Nanobody variants against an Azospirillum lipocalin-like domain-containing protein

The starting design is a 118-residue nanobody that sits mainly against β-strands of its target, a lipocalin-like domain-containing protein from Azospirillum. All structures and outcomes here are computed predictions, untested by experiment.

Target sequence: MPLRQEMETDRFEATAEDGSTHAVVETTSFIQMVTFRGPAGWVPESKSYRLDGGEPVEPTPDGGFRIAASGLSLRRIG

Starting design: EVQLVESGGGLVQPGGSLTLSCAASGFTFSSYGMAWYRQAPGKKRELVAGINPDGLTYYMDSVKGRFTISRDNAKNSVYLQMNSLRAEDTAVYYCAAWTSRPRFSWYWGQGTLVTVSS

The predicted pose of the binder on its target:
Amino acid sequence: MPLRQEMETDRFEATAEDGSTHAVVETTSFIQMVTFRGPAGWVPESKSYRLDGGEPVEPTPDGGFRIAASGLSLRRIG
Amino acid sequence: EVQLVESGGGLVQPGGSLTLSCAASGFTFSSYGMAWYRQAPGKKRELVAGINPDGLTYYMDSVKGRFTISRDNAKNSVYLQMNSLRAEDTAVYYCAAWTSRPRFSWYWGQGTLVTVSS
């Protein structure tokens, strides 16, 4: 079983369609590459996004984001 | 700037073979980890195989023994040899490059479609 580690890899502000501002945290899951000599590096497996308070966020095909529970659209500032 | 261009996708019969290629430009290729990911219709993108700068490889269990990742630093290219293909391997395959130095960067290609069918 490969070892996995999650790390915050980005953090940015986004504006919701109702005008509110949210902090979005990108977390990347890495898989450890291991040799007979021990650990030898990491390969990124996947990304996930959440609001700073933990609520899940999904990327959308248009390059934006959406709060999963409410469906509220978000656009990255900057 | 950074470009990753996949090629080699197509239609292939179950049990067949296919080689994907990825040409890279815009960064120091030999210092980046390279990997292949795939996304089947209706599913999340998943890692397939990775190769670090010194040539160490990693394979997800679903492809181990059937797929081989390799890199040619002189040609700024990474390859995925896919053998014993199954219908479950049907997906858009993406080449990716990543480094943790000086900070995390993760770049993606546009993808190449592989269809394994009758």

The binder's CDR3 lays W98 against target W42, V43 and P44, flanked by binder F104 and W106. CDR2 covers target I31, M33, T35 and A40. From the framework, L47 meets target V43, and Y37 hydrogen-bonds to the backbone of target P44. Each candidate is built on and compared with the working design, the best binder so far.

1. W106→V replaces a CDR3 tryptophan that rests on target P44, S46 and K47. Predicted binding after this substitution is far worse than that of the starting design. The candidate cannot be placed reliably, so contacts offer no explanation, though short, β-branched valine may fit poorly here. W106 stays.

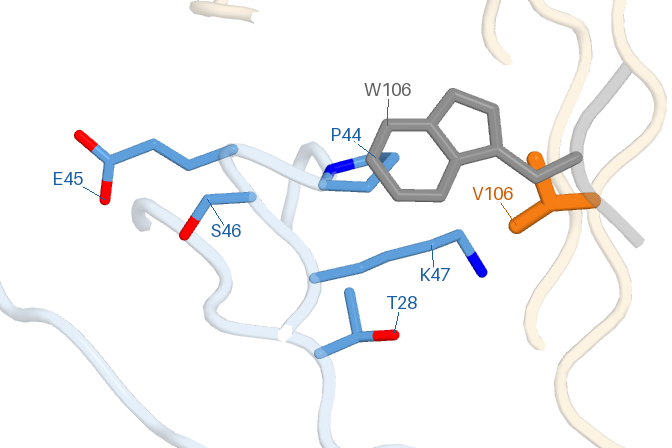
W106→V beside target T28, P44, E45, S46 and K47, with the old side chain gray, the new one orange and target residues blue. Only one of the repeated predictions is pictured each time, with dashes for its possible hydrogen bonds; the discussion ignores those that don't recur across predictions.

2. L56→D and Y58→R add charges to CDR2, where leucine touches target M33, T35 and A40, and tyrosine touches target I31 and M33. We'd expect binding on par with the working design's. D56 loses target M33, while R58 adds target P2, V43 and a hydrogen bond to the Q32 backbone. Gains and losses may cancel, and neither substitution is kept.

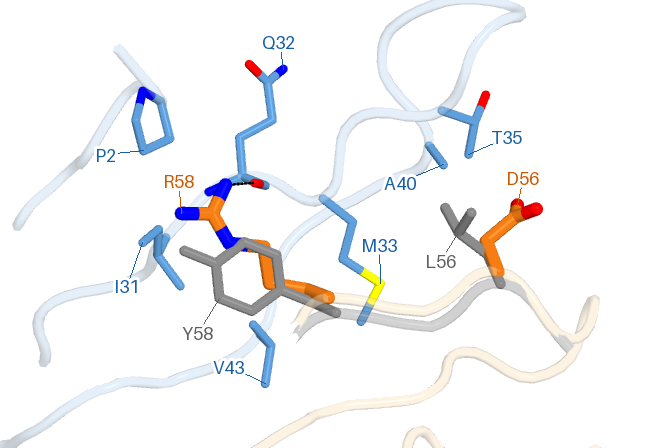
L56→D and Y58→R with target P2, I31, Q32, M33, T35, A40 and V43.

3. A35→F enlarges a CDR1 residue that only grazes target V43. This candidate is predicted to underperform the working design. No dependable pose emerges, possibly because there is too little room for a ring. A35 stays.

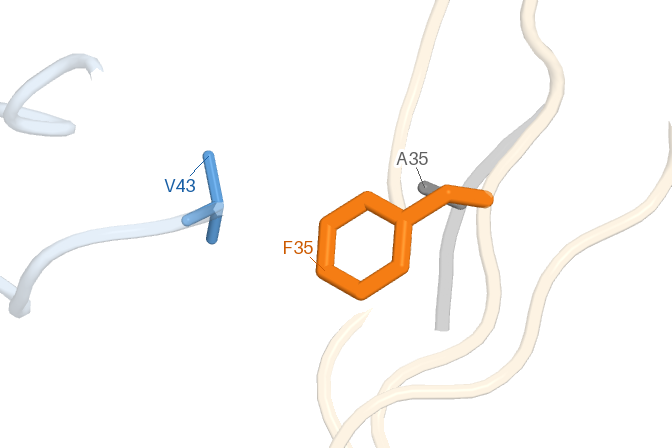
A35→F beside target V43.

4. W98→L puts an aliphatic side chain where the CDR3 indole lies against target W42, V43 and P44. Modelled binding is far worse than that of the working design. The binder's placement becomes uncertain; leucine probably cannot cover this stretch of strand as a broad ring does. W98 stays.

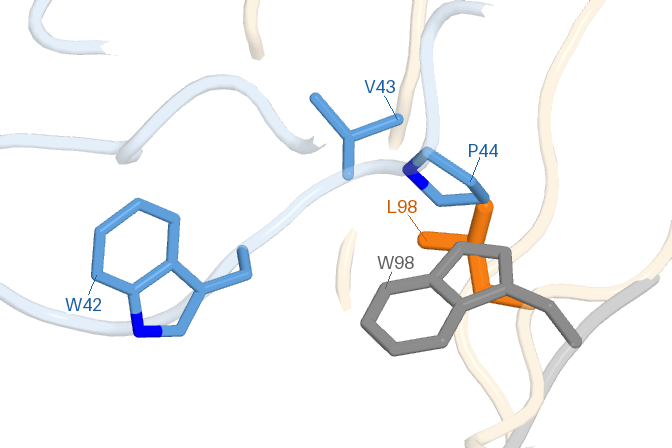
W98→L overlaid on the working design's pose, with target W42, V43 and P44.

5. W98→I exchanges the same indole, on target W42, V43 and P44, for a β-branched side chain. We'd expect far weaker binding than the working design's. Again no pose is trustworthy, which suggests that hydrophobicity alone cannot replace tryptophan's size and flatness. W98 is retained.

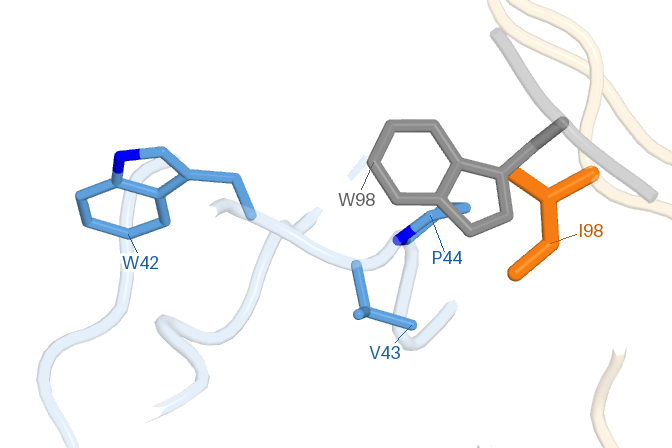
W98→I with target W42, V43 and P44.

6. Y58→V shrinks the CDR2 residue touching target I31 and M33. The candidate roughly matches the working design in predicted binding. Valine keeps target M33 and trades I31 for V43, so this nonpolar patch appears not to need a ring. The working design is unchanged.

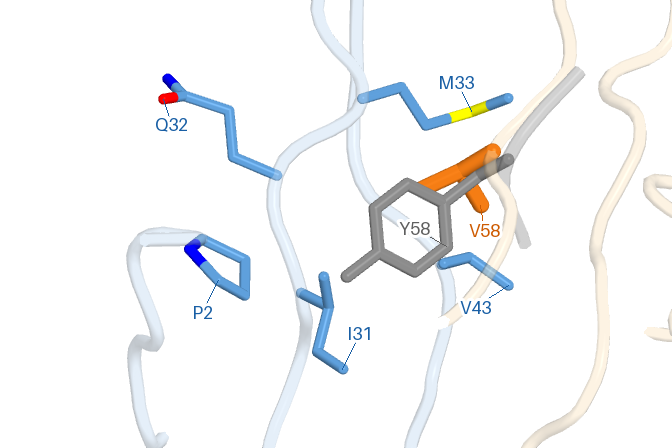
Y58→V with target P2, I31, Q32, M33 and V43.

7. L56→N puts an amide where leucine meets target M33, T35 and A40. Computed binding is better than that of the working design. N56 keeps target T35 and A40 but leaves M33, and binder Y58 shifts from target M33 to V43. A neutral polar group may suit the target's loop residue T35. N56 is carried forward.

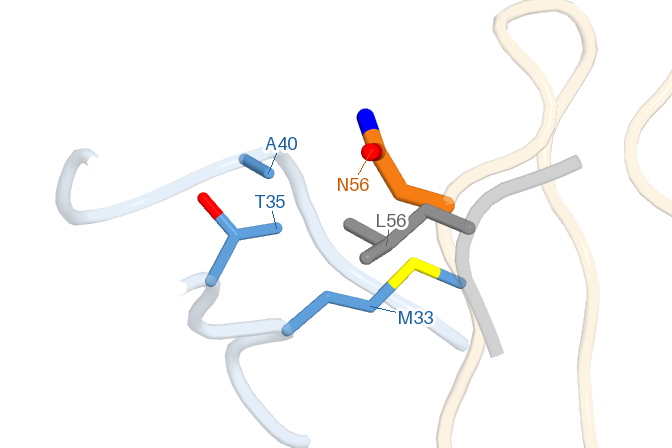
L56→N with target M33, T35 and A40.

8. W98→N and W106→F replace the tryptophan on target W42, V43 and P44 and the one now on target T28, P44, S46 and K47. We'd expect far weaker binding than the working design's. There is no reliable pose. Earlier results make the loss of W98 a plausible cause, but the substitutions cannot be separated, and both are dropped.

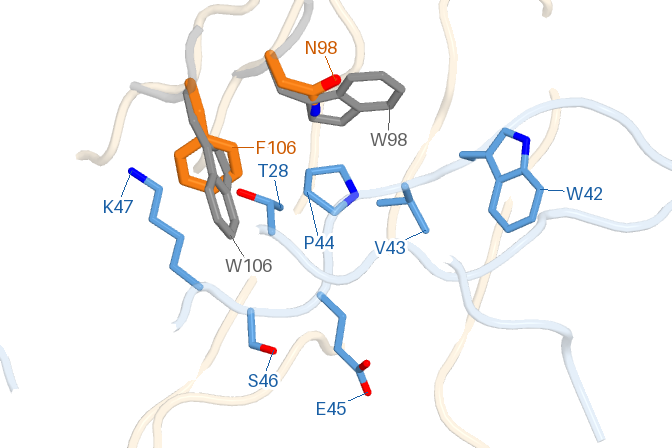
W98→N and W106→F overlaid on the working design's pose, with target T28 and W42 through K47.

9. N56→D and W106→L alter the amide on target T35 and A40 and the indole on target T28, P44, S46 and K47. The candidate is predicted to underperform the working design. D56 keeps the same partners, L106 reaches only target K47, and binder Y37 no longer rests against target P44. Either substitution could be responsible, and neither is kept.

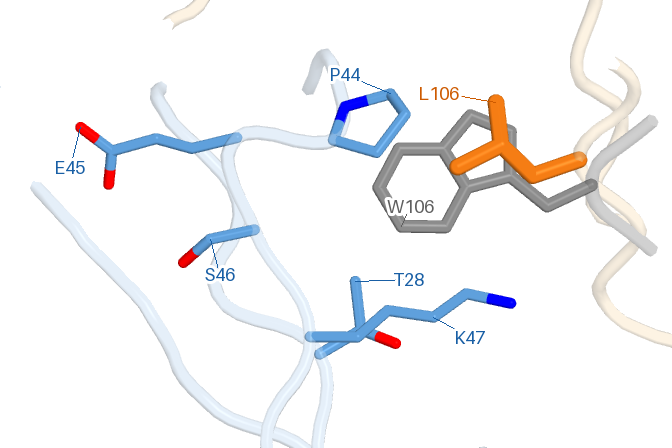
W106→L with target T28, P44, E45, S46 and K47.

10. W106→L alone replaces the indole on target T28, P44, S46 and K47. Predicted binding is on par with that of the working design, which keeps W106. Leucine again touches only target K47, so broad coverage seems dispensable here. This implicates D56 in candidate 9, at least alongside L106, perhaps because partly burying a charge is costly.

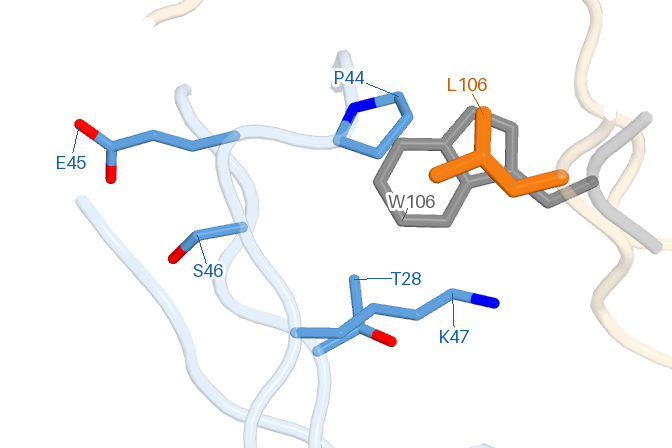
W106→L alone, with target T28, P44, E45, S46 and K47.

11. Y58→I and S100→F change the tyrosine on target I31 and V43 and a CDR3 serine with no lasting target contact. We'd expect stronger binding than the working design's. I58 meets target I31 and M33, and F100 reaches target F30. Binder W98 gains a hydrogen bond to the target W42 backbone, while binder L47 leaves target E45. Added nonpolar packing may help, though neither substitution is isolated. Both are carried forward.

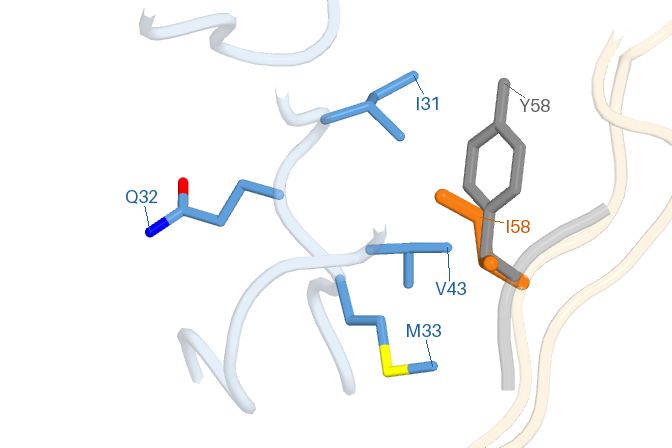
Y58→I with target I31, Q32, M33 and V43.

12. W106→H shrinks the ring that now spans target T28 and P44 through K47. The candidate is predicted to outbind the working design. Histidine touches target P44 and K47 and hydrogen-bonds to the latter. Binder L47 regains target E45, and binder F104 loses target T28. The new polar interaction may be worth more than the lost surface. H106 is carried forward.

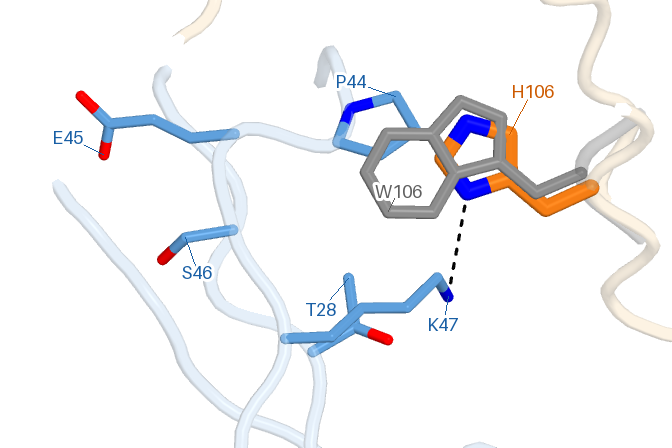
W106→H with target T28, P44, E45, S46 and K47.

13. F104→Q replaces the CDR3 ring lying on target T9, F30 and P44 with a flexible amide. Modelled binding is far worse than that of the working design. Glutamine retains only target T9, so the nonpolar contact with target F30 and P44 probably matters. F104 stays.

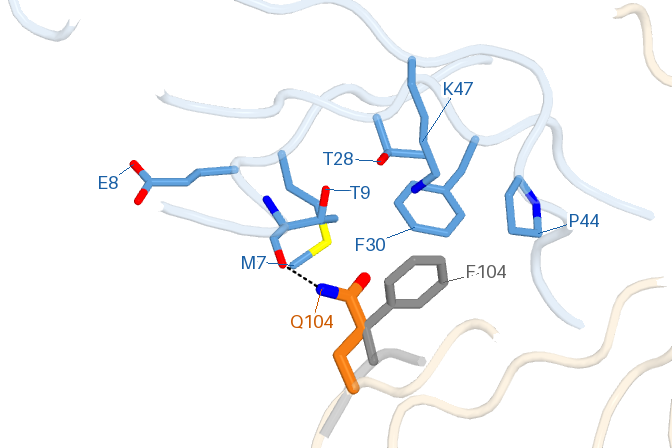
F104→Q with target M7, E8, T9, T28, F30, P44 and K47.

14. H106→Y lengthens the residue that touches target P44 and hydrogen-bonds to target K47. We'd expect far weaker binding than the working design's. Tyrosine keeps both neighbors but loses the hydrogen bond, while binder Y37 and M60 pick up target E45 and I31, respectively. The missing bond likely contributes, though it may not explain so large a drop. H106 stays.

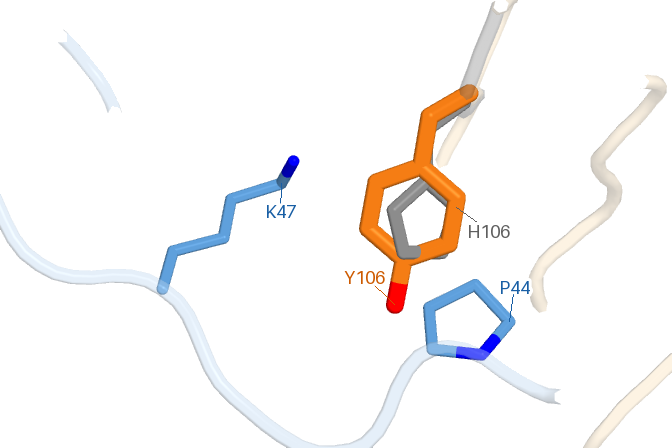
H106→Y with target P44 and K47.

15. G50→I and I58→M change a CDR2 glycine that just brushes target M33 and the isoleucine on target I31 and M33. The candidate is predicted to underperform the working design by a wide margin. I50 meets target M33 and V43, and M58 keeps its predecessor's partners. However, binder L47 loses target V43, binder N56 loses target A40, and binder N52 loses its hydrogen bond to that alanine's backbone. Bulk at position 50 may wedge the surfaces apart, but its effect is not isolated. Neither substitution is kept.

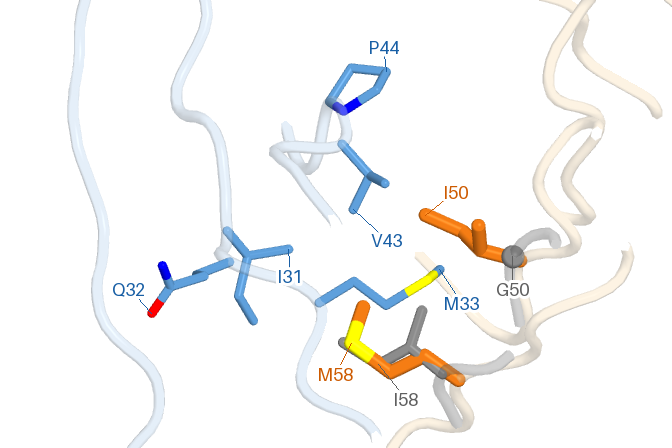
G50→I and I58→M with target I31, Q32, M33, V43 and P44.

16. F100→P removes the aromatic ring now resting on target F30 and W42. Computed binding is worse than that of the working design. Proline makes no persistent contact with the target, suggesting that the aromatic packing is useful; it may also constrain CDR3 unfavorably. F100 stays.

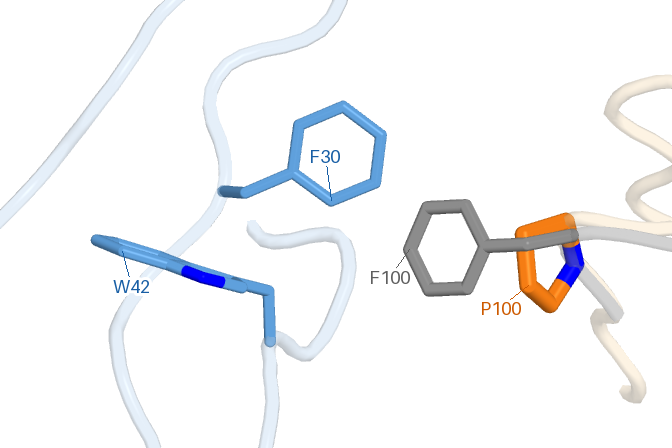
F100→P with target F30 and W42.

The best design overall is candidate 12, carrying L56→N, Y58→I, S100→F and W106→H. It is predicted to bind far better than the starting design, and its interface is modelled with confidence.

Final design: EVQLVESGGGLVQPGGSLTLSCAASGFTFSSYGMAWYRQAPGKKRELVAGINPDGNTIYMDSVKGRFTISRDNAKNSVYLQMNSLRAEDTAVYYCAAWTFRPRFSHYWGQGTLVTVSS

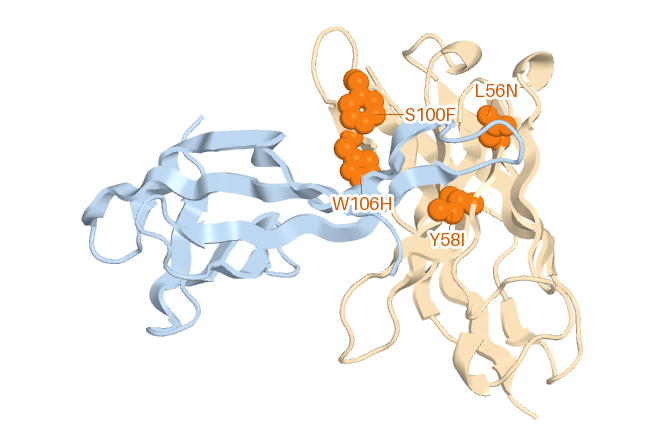
The whole final complex, with the target pale blue, the binder pale orange and side chains that differ from the start as orange spheres.

Against this target, the predictions favor an aromatic CDR3: W98 along target W42 to P44, F100 on target F30 and W42, and F104 on target T9, F30 and P44. At binder position 106 they favor histidine, hydrogen-bonded to target K47. In CDR2 they favor neutral asparagine at 56, near target T35, while 58 appears more tolerant, with isoleucine covering target I31 and M33. Binder Y37 and N52 supply hydrogen bonds to the target backbone, though neither is varied here.

The predictions argue against aliphatic replacements for binder W98, proline at 100, glutamine at 104, valine or tyrosine at 106, and a bulky ring at 35. Less firmly, since the evidence comes from paired substitutions, they favor keeping binder position 50 small and position 56 uncharged.